The starting design is a 64-residue minibinder against a 2'-5' RNA ligase family protein from Actinomycetes. Its first strand pairs with the edge of a target sheet, with two helices, a loop and a second strand alongside. Target and binder are modeled together by computer, so every structure and outcome here is a prediction rather than a measurement.

Target: MPTVELLLDDELDGRVRAVWALLADAGLPSLAEHRHPTNRPHLTLAAADALPPDGWLAAALGGLPLALRLDGALSVGGSRGSLVWAVVPSRALLQVQAAVSEVVRPRSPWMRPDLWTPHVTLMPRATPAQRAEAVRLLADLPAAEGGLVAARSYDEATRTVRELPAPR

Starting design: DEYEERLKRLEKLIKKYNDSEDEDDLEELREFLRKNFGVDFDDDDEGPVISWVYKGKAKVYELK

Predicted structure:
């Protein structure tokens, strides 16, 4: 399913990748093991079967760049689940997501502005034991601050990225 | 600290469901997860695990 995603500034991107590397070094599932060039830290704003024209998305993304604070890690799932770095939401981030939600037809009800909660994925599709170990390993994970500086559309099925226009 | 308060509420909802095993309590927990953390678990999962770390505290809960 295609997604609209925000990308981190270089410093914060590097901090997320360092956590990915720490998990991989511990023998845990990690996005550091995904070698495709499209693999990078991101924050997903919306997902839909079909995205509107890039110009509509660019207009909705006029609030970039945004400040971003990551604080706390959480994991939920049964046999397979993910670990996320929780985002401290800001009014500006919520407004950008709401604007994107106006032009994207979400497949999931939780993409609605009143239900959407931002995050950055640290560990994908892991067992309960792996997620519990990751949480213990990251017990002293400090808050991280940076910026959301660019946007893209991403289609996982085709592994296709379209860069969305930068704000003027 | 709003995030710490959300984690405390989450912990209460987990314990409530684990005590009752009531389907209504499970759905309340799932709705809270979706709304406050943007996550859920598969309907066909048995014994899902919720775990987190915040300010040096790690918690791990298995659902019944």
């Amino acid at each position: 399913m295609p997604t609209v995603e925000l990308l981190l500034d270089d410093e914060l991107d590097g901090r997320v990748r360092a956590v990915w590397a720490l998990l991989a070094d511990a023998g845990l599932p990690s996005l550091a093991e995904h070698r495709h060039p499209t693999n990078r830290p991101h924050l997903t704003l919306a997902a839909a079967d079909a995205l509107p024209p890039d110009g509509w998305l660019a207009a909705a993304l006029g609030g970039l760049p945004l400040a971003l604070r990551l604080d706390g890690a959480l994991s939920v799932g049964g046999s397979r689940g993910s670990l996320v770095w929780a985002v401290v939401p800001s009014r500006a981030l919520l407004q950008v997501q709401a604007a994107v939600s106006e032009v994207v037809r979400p497949r999931s009800p939780w993409m609605r502005p009143d239900l959407w909660t931002p995050h950055v994925t640290l560990m994908p599709r892991a067992t309960p034991a792996q997620r519990a170990e990751a949480v213990r390993l990251l017990a002293d994970l400090p808050a991280a601050e940076g910026g959301l500086v660019a946007a893209r559309s991403y289609d996982e099925a085709t592994r296709t990225v379209r860069e969305l226009p930068a704000p003027r | 600290d709003e995030y710490e308060e959300r984690l405390k509420r989450l912990e209460k909802l987990i314990k409530k469901y684990n005590d009752s095993e009531d389907e209504d309590d499970l759905e309340e927990l799932r709705e809270f997860l979706r709304k406050n953390f943007g996550v859920d678990f598969d309907d066909d999962d048995e014994g899902p695990v919720i775990s987190w770390v915040y300010k040096g505290k790690a918690k791990v809960y298995e659902l019944k």

Binder Val49, Ser51 and Val53 make backbone hydrogen bonds with target Gly77, Ser75 and Ala73, respectively. Binder Leu33, Val39, Phe41 and Ile50 surround target Val76, while binder Phe37 and Trp52 cover target Leu74. All substitutions below are in the binder.

## Variant 1

Gly38 to Ser, Pro48 to Ser and Trp52 to Met together rank worse than the starting design. The two loop residues, Gly38 and Pro48, only graze the target, whereas Trp52 in the first strand rests on target Leu74. Losing its broad ring may matter, but the variant has no reliable pose to examine.

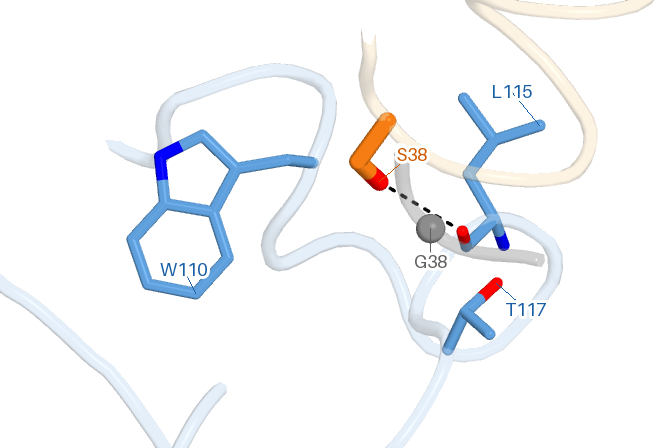
Gly38 to Ser near target Trp110, Leu115 and Thr117, with the old side chain gray, the new one orange and target residues blue. The close-ups each come from a single predicted structure, whose polar contacts are dashed; the text follows the consensus of the predictions, so the two can differ.

## Variant 2

Asp19 to Ala, Pro48 to Lys and Ile50 to Val give a large predicted gain and form the new running best. Position 19, in the first helix, makes no lasting contact either way. Lys48 skims target Gly77 and Gly78 as proline did, and the smaller Val50 still meets target Val76. The hydrogen bond to target Thr117 passes from the backbone of binder Lys35 to that of Gly38, and Val49 loses one to target Arg131. These modest shifts do not explain the gain.

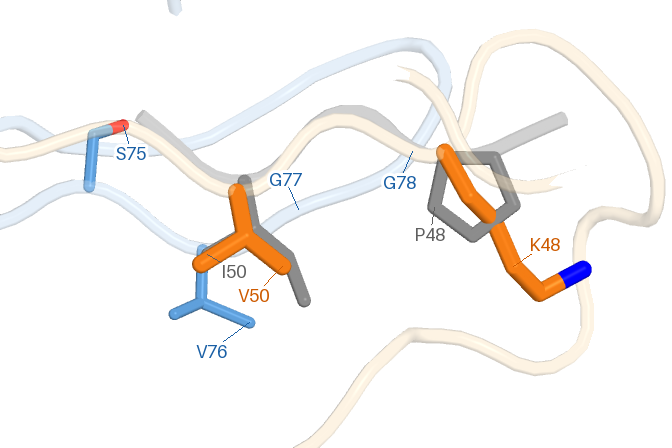
Ile50 to Val and Pro48 to Lys beside target Ser75, Val76, Gly77 and Gly78.

## Variant 3

With Arg34 to Lys, Phe41 to Met and Ala58 to Gln, the design is predicted to bind far worse. In the running best, Arg34 in the second helix lies against target Trp110, Phe41 covers target Val76 and Gly77, and Ala58 in the second strand meets target Val135. The model cannot place the variant with confidence; the lost ring and the longer, polar glutamine are both plausible causes.

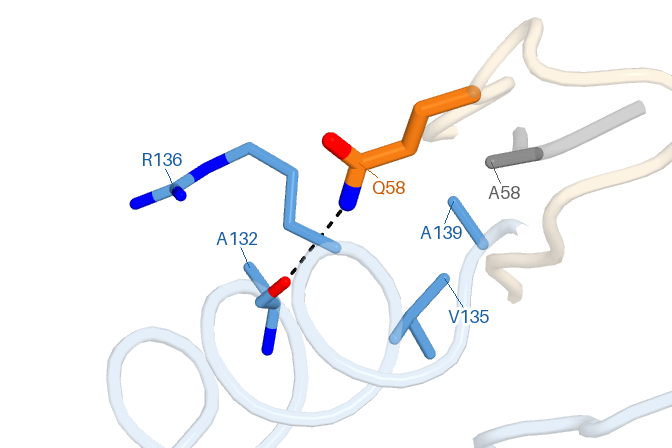
Ala58 to Gln near target Ala132, Val135, Arg136 and Ala139.

## Variant 4

Phe41 to Ser alone causes a large predicted loss, and no dependable pose remains. A small polar side chain probably cannot replace the ring's nonpolar cover over target Val76 and Gly77.

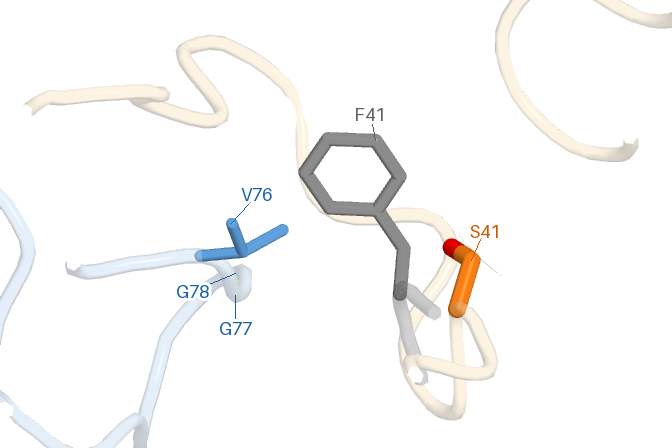
Phe41 to Ser beside target Val76, Gly77 and Gly78.

## Variant 5

Combining Arg34 to Ser, Lys48 to Pro and Tyr54 to His makes a much poorer predicted binder, of uncertain placement. Serine lacks the reach that brings Arg34 to target Trp110, and histidine shrinks the first-strand ring that meets target Asp71. Proline restores the starting residue at a marginal contact. The three effects cannot be separated.

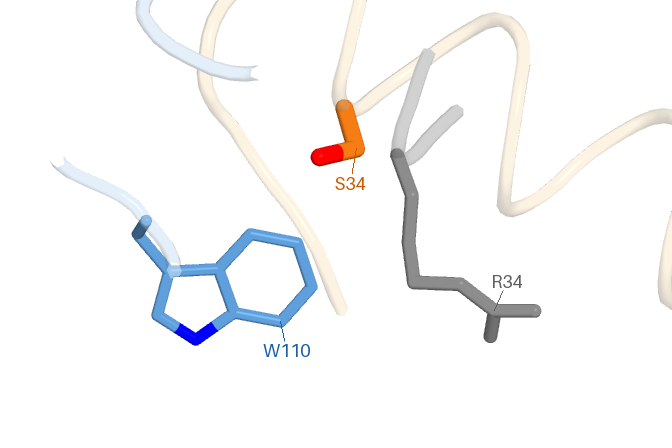
Arg34 to Ser near target Trp110.

## Variant 6

Val39 to Ser is expected to hurt greatly. The loop valine touches target Val76, but serine keeps no stable contact. Binder Gly38 also loses its hydrogen bond to target Thr117, and Asp40 leaves target Trp110, suggesting that the nonpolar valine anchors this stretch of loop.

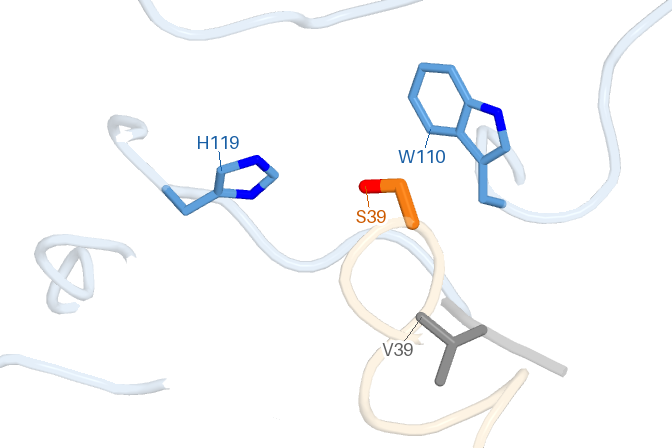
Val39 to Ser, with the old binder superimposed on the new pose, near target Trp110 and His119.

## Variant 7

Phe37 to Met, Gly38 to Ala and Val53 to Ile rank far below the running best. Methionine removes a second-helix ring from target Leu74, and alanine restricts the backbone that bonds to target Thr117. Isoleucine adds bulk where Val53 already meets target Ala73, Leu138 and Ala139. With no trustworthy pose, any of these could be responsible.

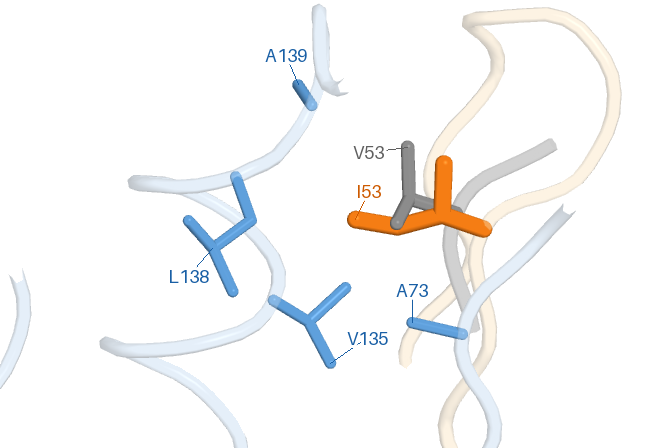
Val53 to Ile among target Ala73, Val135, Leu138 and Ala139.

## Variant 8

A large predicted loss follows from Asn36 to Ala, Phe37 to Lys and Val53 to Phe. The pose is again unresolved. Asn36, in the second helix, only brushes target Thr117, so likelier causes are the charge introduced beside nonpolar target Leu74 and crowding by a ring at position 53.

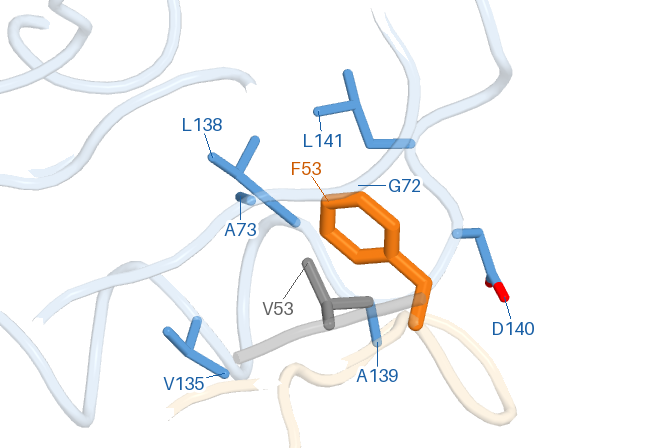
Val53 to Phe, with the variant superimposed on the earlier design's pose, near target Ala73, Val135, Leu138 and Ala139.

## Variant 9

Lys57 to Asp is predicted to bind much worse. This second-strand lysine grazes target Ala139, and aspartate loses that contact. Binder Tyr54 leaves target Asp71, Tyr3 reaches target Gly72, and the bond to target Thr117 returns from Gly38 to Lys35. The reversed charge may be unfavorable near target Asp71 and Asp140, although no lost salt bridge is seen.

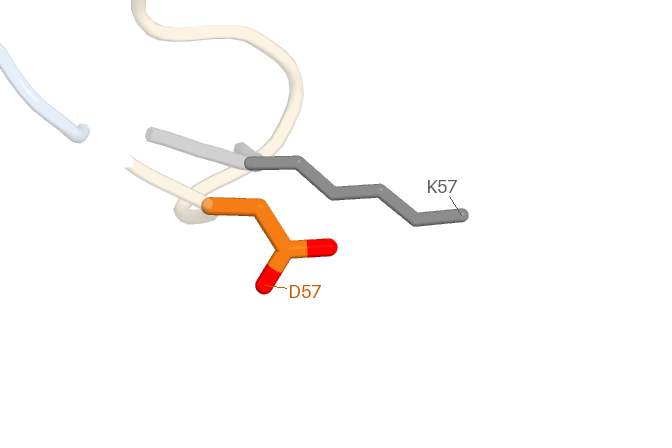
Lys57 to Asp, with no target residue close enough to draw.

## Variant 10

Phe41 to Leu ranks far worse, and the model finds no convincing pose. Leucine preserves nonpolar character, so hydrophobicity alone seems insufficient. Taken with the serine result, this suggests that target Val76 and Gly77 suit the size and flat face of phenylalanine.

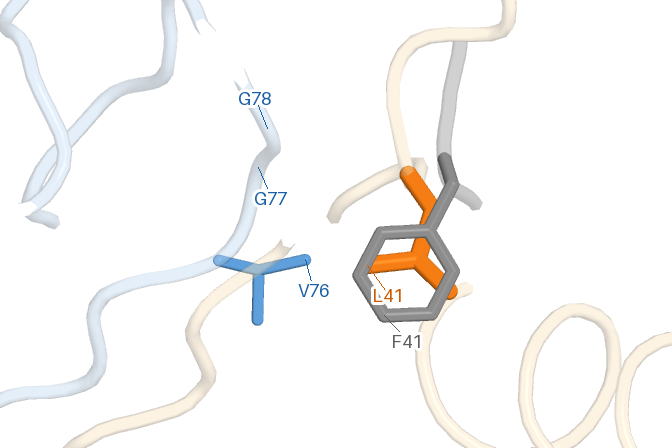
Phe41 to Leu beside target Val76, Gly77 and Gly78.

## Variant 11

Arg34 to Lys, Asn36 to Thr and Val53 to Ala yield a better predicted binder, which becomes the running best. Lys34 trades target Trp110 for light contact with target Leu115 and Thr117, and Thr36 remains marginal. Ala53 keeps the backbone bond to target Ala73, but its side chain meets target Val135 in place of Ala73, Leu138 and Ala139.

Binder Tyr3 and Arg6 also reach target Val88, and Ala58 reaches target Arg136. A smaller residue at 53 may let the binder settle closer, consistent with the losses in variants carrying isoleucine or phenylalanine, though none isolates this position.

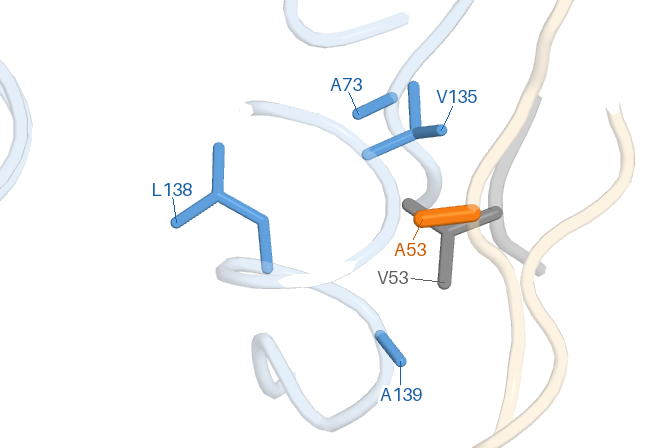
Val53 to Ala among target Ala73, Val135, Leu138 and Ala139.

## Variant 12

Arg6 to Val, Phe41 to Tyr and Ala58 to Met are expected to hurt substantially, and leave the pose in doubt. Valine shortens the first-helix side chain that reaches target Val88. Tyrosine adds a hydroxyl to the ring over target Val76 and Gly77, and methionine adds bulk against target Val135 and Arg136. Their individual costs are unknown.

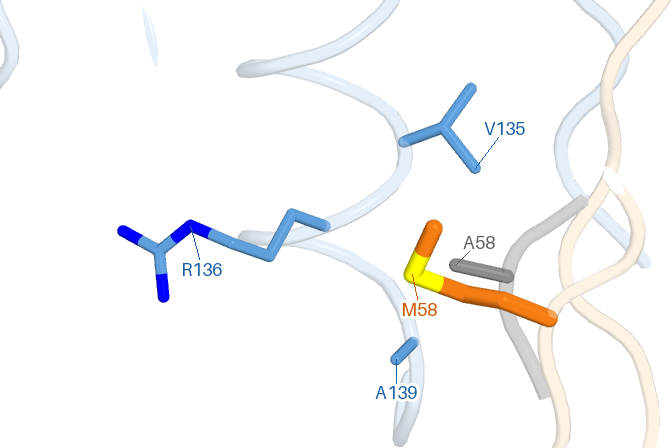
Ala58 to Met near target Val135, Arg136 and Ala139.

## Variant 13

Lys34 to Arg leaves the ranking essentially unchanged, and lysine stays. Both side chains just reach target Leu115 and Thr117, while binder Tyr3 loses target Val88. Either long, basic residue appears acceptable, so the gain in variant 11 probably comes from Thr36, Ala53 or both.

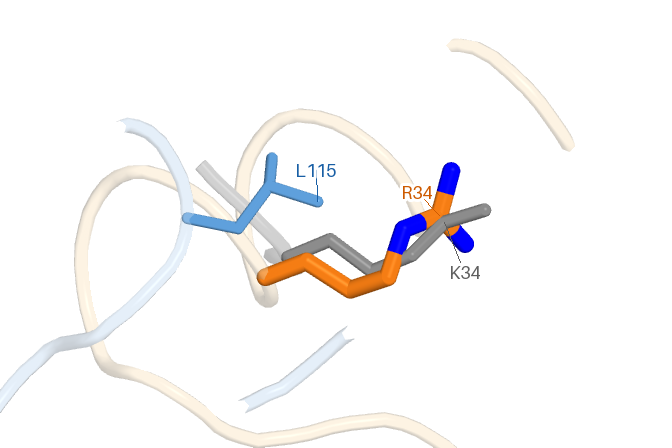
Lys34 to Arg near target Leu115.

## Variant 14

Ser51 to Ala brings a predicted gain and is carried into the running best. Both residues make the backbone bond to target Ser75 and touch target Val135. Removing the hydroxyl plausibly suits that nonpolar neighbor without adding bulk. Binder Tyr3 and Arg6 lose contact with target Val88, which therefore seems dispensable.

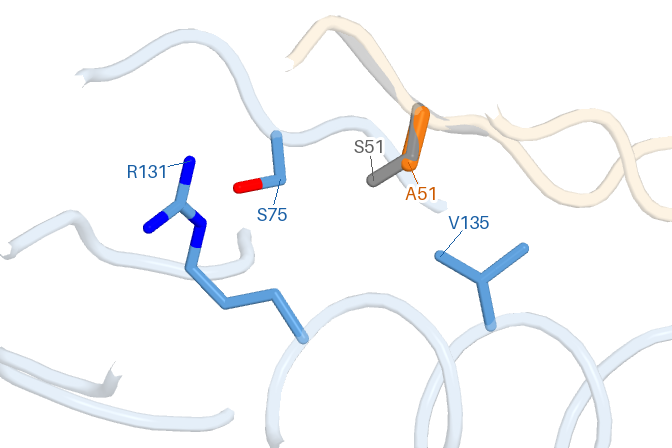
Ser51 to Ala near target Ser75, Arg131 and Val135.

## Variant 15

Val49 to Met, Ala58 to Lys and Val60 to Ile are predicted to bind far worse. The pose shifts: Met49 touches target Gly77 but loses valine's backbone bond to it and its contact with target Pro128. In the second strand, Lys58 leaves target Val135 and Arg136, and Ile60 leaves target Ala132. Binder Ala53 also separates from target Val135. Together, the larger side chains probably push the binder's sheet off the target helix.

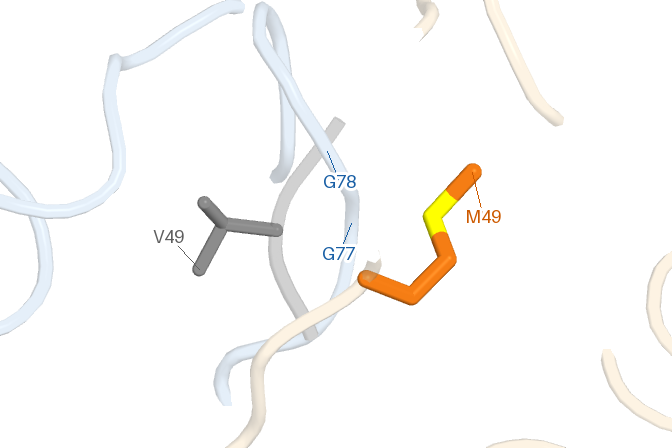
Val49 to Met, with the old binder superimposed on the new pose, beside target Gly77 and Gly78.

## Variant 16

Tyr3 to Trp, Val49 to Gly and Val50 to Trp produce a much poorer predicted binder with no credible pose. Trp3 enlarges a first-helix ring that rests on target Ala86. Gly49 removes the side chain against target Pro128 and may loosen the paired strand, while Trp50 puts bulk where valine only skims target Ser75 and Val76. No single cause can be assigned.

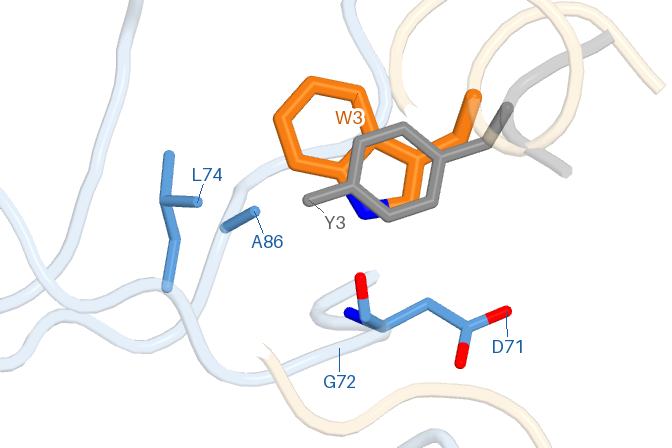
Tyr3 to Trp near target Asp71, Gly72, Leu74 and Ala86.

## Variant 17

Asp45 to Pro gives a large predicted loss. The loop aspartate lies against target Gly78 and hydrogen-bonds to its backbone, whereas proline holds no contact. Binder Glu46 also loses its backbone bond to target Ser79. Proline lacks the polar side chain and may bend the loop away.

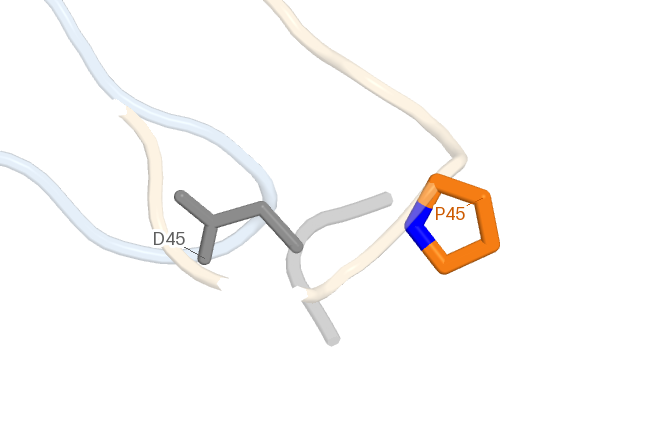
Asp45 to Pro, with the old binder superimposed on the new pose and no target residue close enough to draw.

## The final design and the target's preferences

Variant 14 is the best overall, ranking far better than the start with a confidently predicted interface. It carries Asp19 to Ala, Arg34 to Lys, Asn36 to Thr, Pro48 to Lys, Ile50 to Val, Ser51 to Ala and Val53 to Ala.

Final design: DEYEERLKRLEKLIKKYNASEDEDDLEELREFLKKTFGVDFDDDDEGKVVAWAYKGKAKVYELK

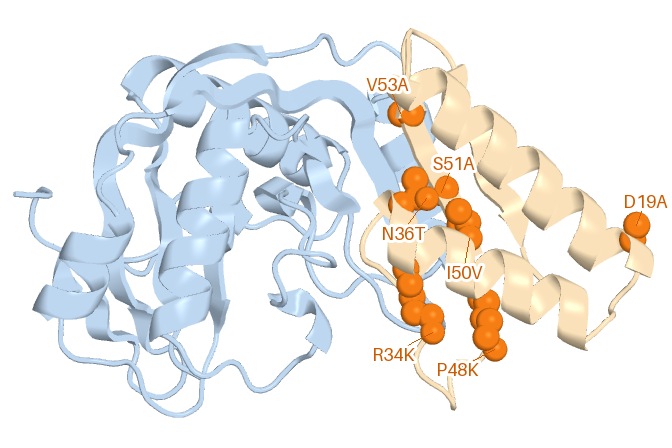
The whole final complex, with the target pale blue, the binder pale orange and side chains that differ from the start as orange spheres.

The predictions favor a binder strand whose positions 49, 51 and 53 pair with target Gly77, Ser75 and Ala73, with compact nonpolar side chains facing the target helix from Pro128 to Arg136. Alanine is preferred to serine at 51. Val49, Ala53, Ala58 and Val60 fit the same pattern, though the evidence for them comes from combined substitutions.

Around target Val76, the predictions favor binder Val39 and specifically Phe41, while binder Phe37 and Trp52 supply aromatic cover for target Leu74. Binder Asp45 and the backbones of Gly38 and Glu46 provide hydrogen bonds from the loop, and position 34 accepts lysine or arginine. The changes to avoid are serine at 39, serine or leucine at 41, proline at 45, aspartate at 57 and, less certainly, added bulk against the target helix.